The target is a histidine kinase/HSP90-like ATPase domain-containing protein from Bacteroidia, and the sequence used may be one domain of it. Its binding site is mostly helical, with exposed hydrophobic side chains set among polar and charged ones.

Target sequence: MATHHNITLSGQDSMHKLERFAEEVSNYYHLDDTYFSNVIMCLDALKSFCEQGYQGEEWLIEIDVFSERKGLVFSVKDEGGVLSPSMVPEQVTPELLDQEAGELLFTLGSLSDVMEGNEENGTVELIFSTHSMHRELSLKRAALLNEYFHQGVEVRSN

Starting design, a 91-residue minibinder: MSEEEEEDLEILKELLEALEKVGEKLEEAKEKGSPSSKEIKEFVAFIANVEKVGFNPEDEEAKELADEVRDKAKELKREALDLFIEARRRR

Predicted complex (target, then binder):
């Protein structure tokens, strides 16, 4: 039976709330230290995106956390619609950084193992697998990261 | 060592070099004392993708390098997260 955790984020929440929630989830699901960092950064990215997207208006997002066969699922819902499932790209590539919401989507897609839009539920779903990535997928990601890093690490002017 | 493992070894060397360059930029950010939140997030996103590369070679040289890449990525991600949390607590 799936176990369930929930957090509601708003513009008033501090980093301490995000850290506490990440600790709670990590302890309950026995997550590796690596996933703790990923969870915190994903939560902060969501908060930061909503802070910018709502431009000072009040906002709330709900995040439900539960275990499934595919991994630990973070189901994110923004009733106001600034974050929506239709924004999720088919692939997470550095080209996202040139698009609206690209910093968010690159961060979420890079730190989770799977990022999906669920139009039926109106959610963006992040999945953190407890398994190593498939070798072929790992090689593909390594090649994309090498291309991204070379573009982002330019010759120093010094 | 097989042909496939030779390719893995070369990719691992490239990833380690890339991680070392990111480490240099993190060190520069630490010395400045005020790294941007966006910059740190980009470093962490890159490091996390490298960390997800799941090389499991049988050759000892490749195995040691794979462990080195994994350990370096973990170290750098912890350093970047510490900078991120510290920067946000100061605001």

All structures here are modelled, and every binding outcome is a prediction drawn from them, not a measurement.

The binder engages the site mainly through its second and third helices. Each variant is compared with the baseline, the best design so far, and its replacements carry forward only if it becomes the new baseline. Residues belong to the binder unless marked as the target's.

## Variant 1: positions 4 and 28

Helix 1 receives Glu4 to Lys and Glu28 to Asp. Neither glutamate has a steady contact with the target. The pair is predicted to be tolerated, and the baseline stays. The new residues also lack steady partners, which probably explains why even a charge reversal matters little.

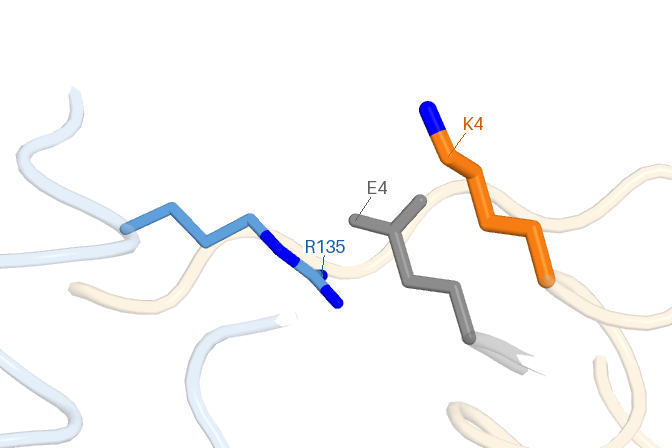
Glu4 to Lys beside target Arg135, with the old side chain gray, the new one orange and the target blue. Throughout, dashed lines are the polar contacts of just the one model drawn; some don't hold up in repeat predictions, and the text doesn't count them.

## Variant 2: positions 38 and 44

In helix 2, the replacements are Lys38 to Tyr and Val44 to His. Lys38 rests against target Glu103, and Val44 against target Met41 and Leu111. The predicted effect is positive, and both enter the baseline.

Tyr38 keeps the same partner. His44 retains the valine's contacts, reaches target Ser37 and Asn38, and hydrogen-bonds to that serine. A ring with polar nitrogens plausibly suits this border between hydrophobic and polar surface, though the two replacements are not tested separately.

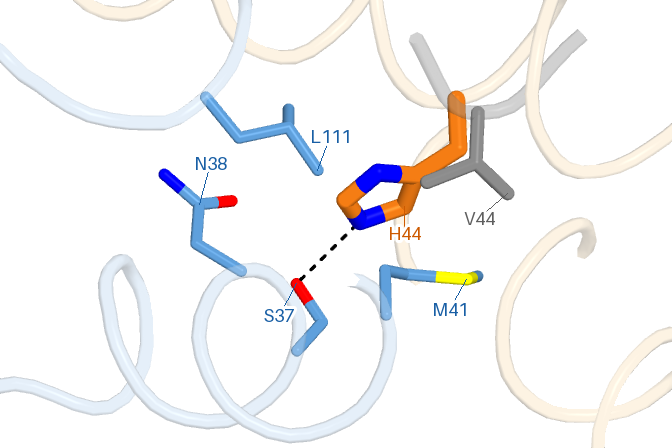
Val44 to His among target Ser37, Asn38, Met41 and Leu111.

## Variant 3: position 52

Lys52 to Asn alters a helix 2 residue that forms a salt bridge with target Asp113 and touches target Met133. The predicted effect is neutral, leaving the baseline unchanged. Asn52 keeps the methionine contact but loses the bridge, suggesting that this charge pair contributes little.

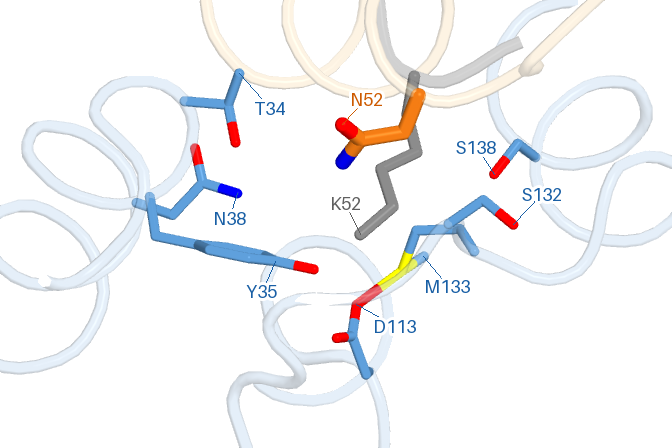
Lys52 to Asn, with nearby target residues including Asp113 and Met133.

## Variant 4: position 45

Ala45 to Ile enlarges a helix 2 residue that only grazes target Ser110, Leu111 and Leu145. This is predicted to be highly advantageous, and Ile45 joins the baseline.

The isoleucine nestles against target Phe106, Thr107 and Leu111. Elsewhere, new contacts include a hydrogen bond from Asn49 to target Arg141. As the only replacement, Ile45 earns the credit, probably because it fills hydrophobic space that alanine's methyl group leaves empty.

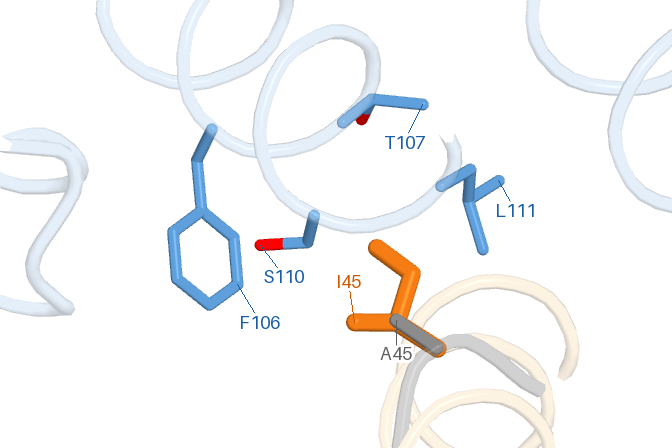
Ala45 to Ile beside target Phe106, Thr107, Ser110 and Leu111.

## Variant 5: positions 53, 77 and 81

Val53 to Ala in helix 2 accompanies Lys77 to His and Leu81 to Phe in helix 3. Val53 brushes target Ser138 and Ala142, Lys77 hydrogen-bonds to the backbone of target Thr34, and Leu81 lies against target Phe36, Ser37 and Ile40. The combination is predicted to be damaging and is dropped.

Ala53 meets target Leu139, His77 trades the backbone bond for one to target Ser37, and Phe81 keeps the leucine's partners. Contacts disappear elsewhere, including that between Phe84 and target Met15. The bulkier rings may shift helix 3, but no single cause is isolated.

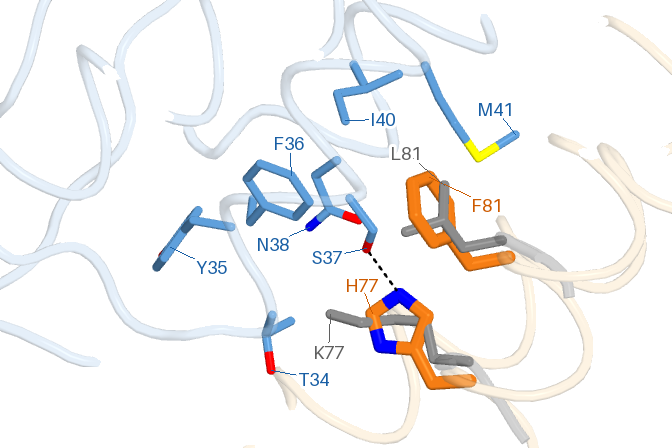
Leu81 to Phe and Lys77 to His near target Thr34, Phe36, Ser37 and Ile40.

## Variant 6: position 52

Lys52 to Arg preserves a positive charge that pairs with target Asp113 but sits near the positive target Arg141. The replacement is predicted to be tolerated, and the baseline stands. Arg52 keeps the bridge and adds hydrogen bonds to the backbone of target Ser110, Leu111 and Ser112, with the like charge still close. The cost of taking these polar groups out of water may offset the extra bonds.

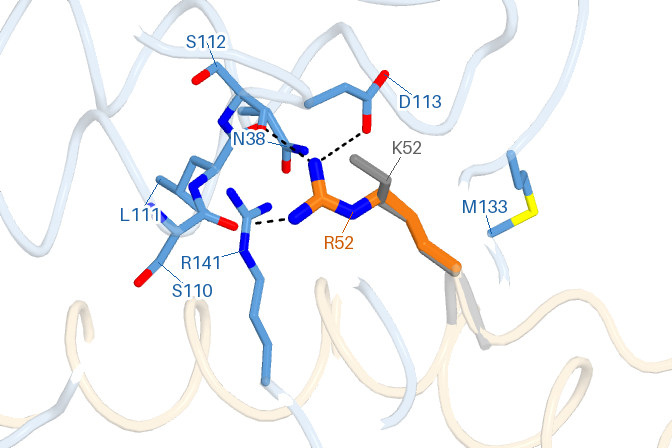
Lys52 to Arg near target Ser110, Leu111, Ser112, Asp113 and Arg141.

## Variant 7: positions 41 and 84

Lys41 to Arg in helix 2 comes with Phe84 to Leu in helix 3. Lys41 touches target Met41 and pairs with target Glu103, while Phe84 covers target Met15, Met41 and Asp44. With a neutral predicted effect, neither is kept. Arg41 moves its salt bridge to target Asp44 and reaches target Ala45, and Leu84 retains the ring's partners. Both look like exchanges of equivalent chemistry.

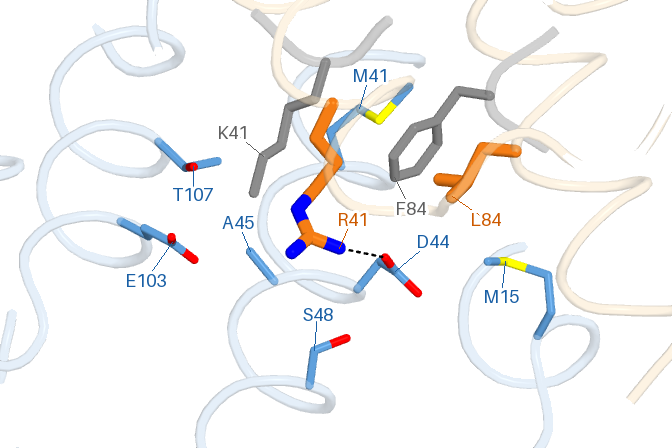
Lys41 to Arg and Phe84 to Leu near target Met15, Met41, Asp44 and Glu103.

## Variant 8: positions 42, 77 and 84

This variant combines Glu42 to Phe, Lys77 to Ser and Phe84 to Ser. Glu42, in helix 2, skims target Tyr148 and Phe149. Lys77 bonds to target Thr34, and Phe84 covers target Met15, Met41 and Asp44. The predicted effect is strongly negative, so the baseline holds.

Phe42 settles against target Phe106 and Phe149, but both serines scarcely reach the target, and His44 loses its hydrogen bond to target Ser37. Stripping contacts from helix 3 probably outweighs anything the new ring offers.

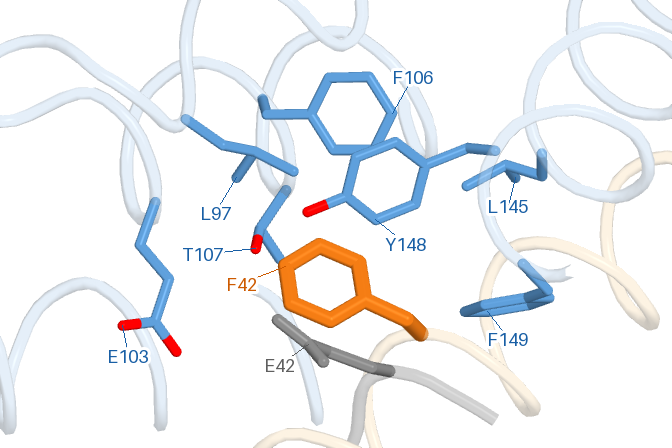
Glu42 to Phe near target Leu97, Phe106, Tyr148 and Phe149.

## Variant 9: positions 41, 42 and 52

Helix 2 takes Lys41 to Arg, Glu42 to Leu and Lys52 to Arg. The lysines pair with target Glu103 and Asp113, respectively, while Glu42 makes only glancing contact. Together they are predicted to be advantageous, and all three carry forward.

Arg41 bridges both target Asp44 and Glu103. Leu42 fits against target Leu97, Phe106 and Phe149, and Arg52 keeps its salt bridge without crowding target Arg141. Leucine plausibly suits that hydrophobic patch better than glutamate. Both arginines appear earlier in neutral variants, but Leu42 is never introduced alone, so the credit belongs to the set.

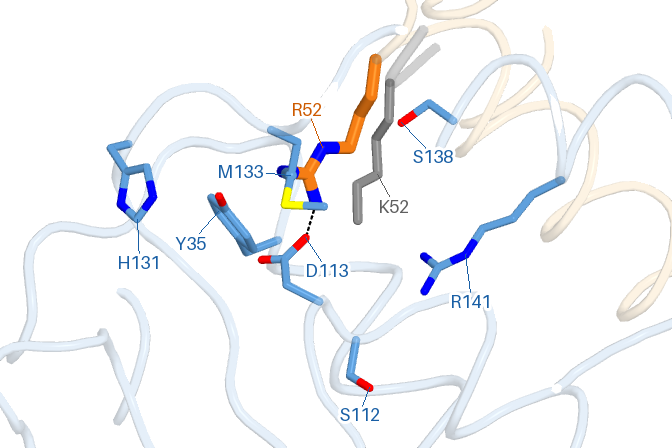
Lys52 to Arg near target Asp113, Met133 and Arg141.

## Variant 10: position 36

Ser36 to Thr changes a loop residue with no lasting target contact. The predicted effect is neutral, and serine stays. Threonine also finds no partner, so its extra methyl group probably has nothing to contribute.

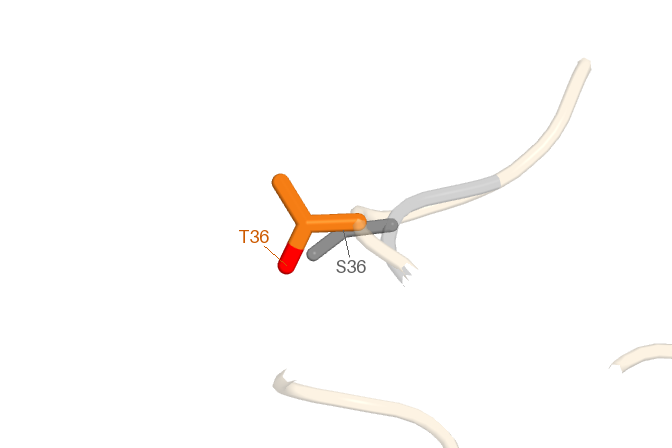
Ser36 to Thr, with no target residue close enough to draw.

## Variant 11: positions 77, 84 and 88

Helix 3 receives Lys77 to His, Phe84 to Gln and Arg88 to Tyr. Lys77 hydrogen-bonds to target Thr34 and Asn38. Phe84 and Arg88 both lean on target Met15 and Asp44, and Arg88 also forms a salt bridge with that aspartate and a hydrogen bond to target Ser48. The set is predicted to be severely damaging and is discarded.

His77 touches target Thr34 and Ser37 without the lysine's bonds. Gln84 bonds to target Asp44 but leaves target Met15, while Tyr88 bonds to target Lys47 and gives up the salt bridge. The new hydrogen bonds apparently cannot make up for the lost charge pairing and hydrophobic cover.

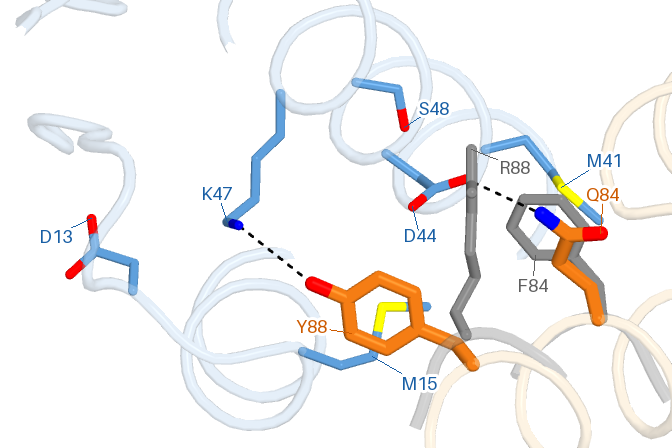
Arg88 to Tyr and Phe84 to Gln near target Met15, Met41, Asp44, Lys47 and Ser48.

## Variant 12: position 49

Asn49 to Ala shortens a helix 2 residue that hydrogen-bonds to the backbone of target Ser110 and touches target Arg141 and Ala142. Alanine is predicted to be tolerated but is not adopted. It keeps the packing without the bond, which suggests that the bond is dispensable.

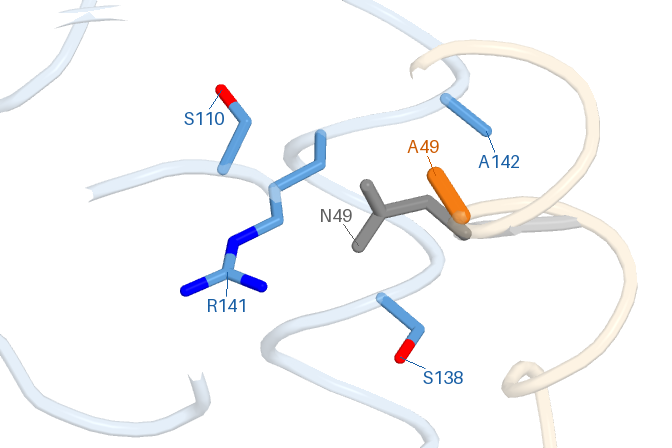
Asn49 to Ala beside target Ser110, Ser138, Arg141 and Ala142.

## Variant 13: positions 38, 49 and 88

The replacements are Tyr38 to Phe, Asn49 to Glu and Arg88 to His. Tyr38 touches target Glu103 and Val155, Asn49 bonds to target Ser110, and Arg88 engages target Met15, Asp44 and Ser48. The predicted effect is negative, and none is retained.

Phe38 meets target Leu97 and Glu103, and Glu49 gains a salt bridge with target Arg141. However, His88 offers target Asp44 only a hydrogen bond, and Arg41 loses its bridge to target Glu103. Those losses may outweigh the new pair.

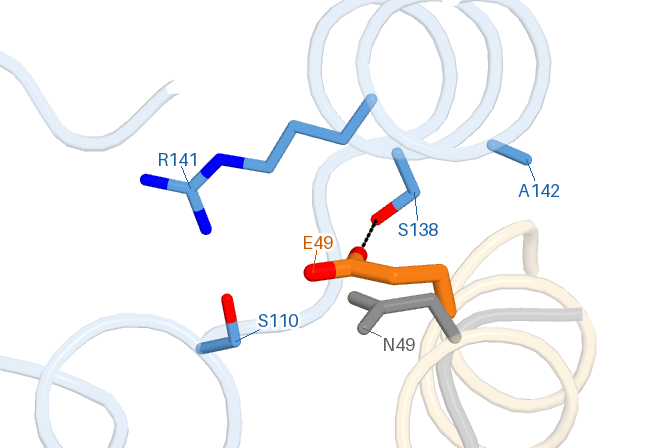
Asn49 to Glu beside target Ser110, Ser138, Arg141 and Ala142.

## Variant 14: position 38

Tyr38 to Leu exchanges the ring lying against target Glu103 and Val155 for a branched chain. This is predicted to be tolerated, leaving the baseline as it is. Leu38 contacts target Glu103 and Arg156, so an aromatic ring seems unnecessary here.

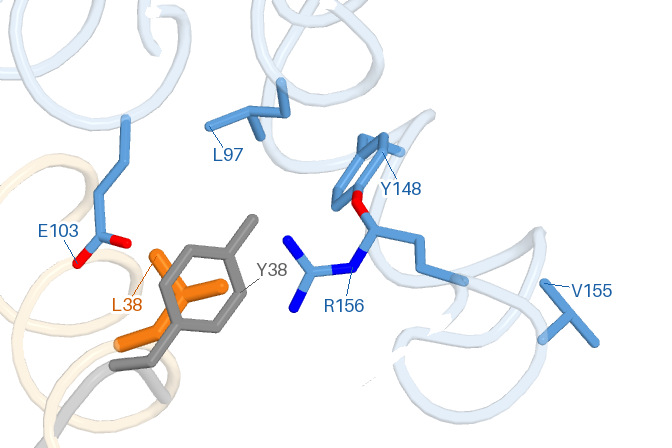
Tyr38 to Leu near target Glu103, Val155 and Arg156.

## Variant 15: positions 43, 44 and 88

Phe43 to Ile and His44 to Lys in helix 2 join Arg88 to Ala. Phe43 touches target Phe149, His44 sits among target Ser37, Asn38, Met41 and Leu111, and Arg88 bonds to target Asp44 and Ser48. A strongly negative predicted effect rules the set out.

Ile43 keeps its partner. Lys44 hydrogen-bonds to target Ser37 and Asn38 but leaves target Leu111, and Ala88 retains only target Met15. Lys77 also loses its hydrogen bonds, perhaps displaced by the new lysine. Either this disruption or the missing salt bridge could contribute.

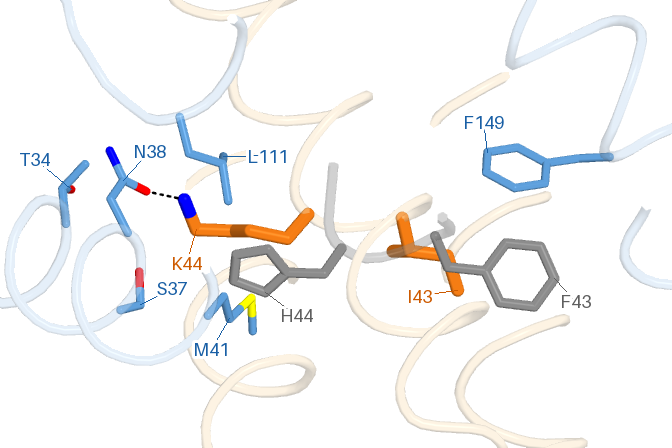
His44 to Lys and Phe43 to Ile near target Ser37, Asn38, Met41, Leu111 and Phe149.

## Variant 16: positions 11 and 51

Ile11 to Phe in helix 1 is paired with Glu51 to Lys in helix 2. The old residues touch target Leu139 and Thr34, respectively. The predicted effect is neutral, and neither carries forward. Both keep their partners, Lys51 through a hydrogen bond, suggesting latitude in size at position 11 and in charge at position 51.

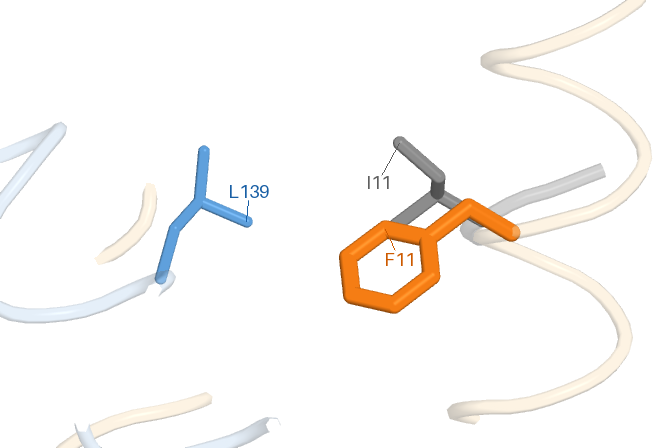
Ile11 to Phe beside target Leu139.

## Variant 17: position 39

Glu39 to Asp shortens a helix 2 side chain resting on target Val155. Aspartate is predicted to be tolerated, without displacing the baseline. It adds contact with target Glu154 and a hydrogen bond to the backbone of target Arg156. These lie near the target's chain end, where flexibility may limit their value.

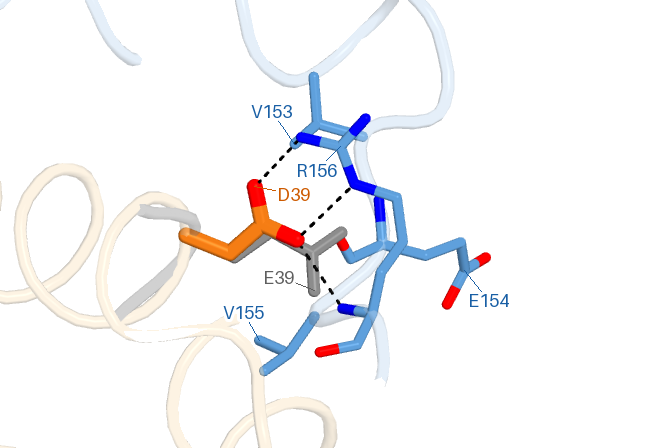
Glu39 to Asp beside target Val153, Glu154, Val155 and Arg156.

## Variant 18: positions 11 and 42

Ile11 to Leu accompanies Leu42 to Met. Ile11 touches target Leu139, and Leu42 touches target Leu97, Phe106 and Phe149. The predicted effect is neutral, so the baseline remains. Leu11 keeps its partner, while Met42 keeps all but target Phe149. Similar hydrophobic character probably suffices.

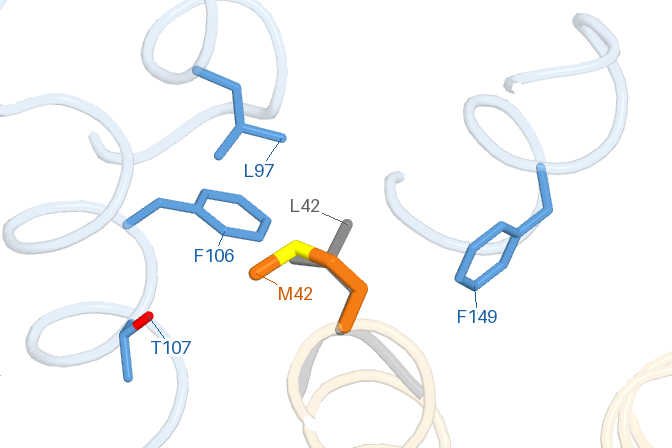
Leu42 to Met beside target Leu97, Phe106, Thr107 and Phe149.

## What the predictions favor

The best design is variant 9, predicted to bind far better than the start. It carries Lys38 to Tyr, Lys41 to Arg, Glu42 to Leu, Val44 to His, Ala45 to Ile and Lys52 to Arg, all in helix 2.

Final sequence: MSEEEEEDLEILKELLEALEKVGEKLEEAKEKGSPSSYEIRLFHIFIANVERVGFNPEDEEAKELADEVRDKAKELKREALDLFIEARRRR

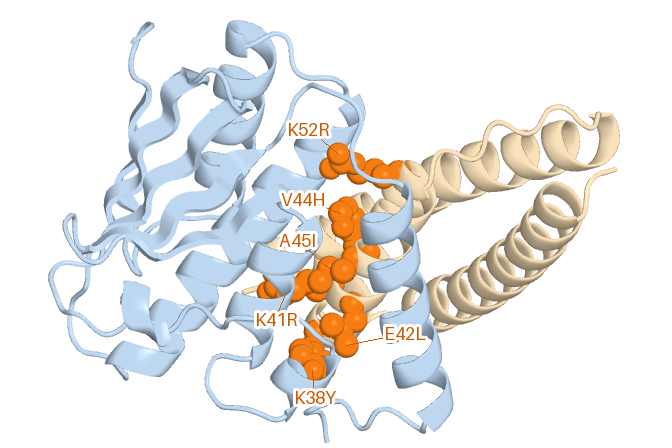
The final complex, with the target pale blue, the binder pale orange and side chains that differ from the start as orange spheres.

The predictions favor hydrophobic side chains where helix 2 faces target Phe106, Leu111, Leu145 and Phe149. Isoleucine at position 45 has the clearest support, alongside leucine or methionine at 42 and the unchanged Phe46. Within combinations, they also favor histidine at 44, between polar and hydrophobic surface, and arginine at 41, between target Asp44 and Glu103.

On helix 3, they favor keeping Lys77 for its hydrogen bonds, a hydrophobic residue such as phenylalanine or leucine at 84 over the target's methionines, and Arg88 opposite target Asp44. Every variant replacing Lys77 or Arg88 fares worse, although each carries other replacements too.

Positions 11, 38, 39, 51 and 52 allow some freedom, and 49 accepts alanine. The models argue against small or polar residues at 84, and against giving up helix 3's existing contacts for extra hydrogen bonds elsewhere.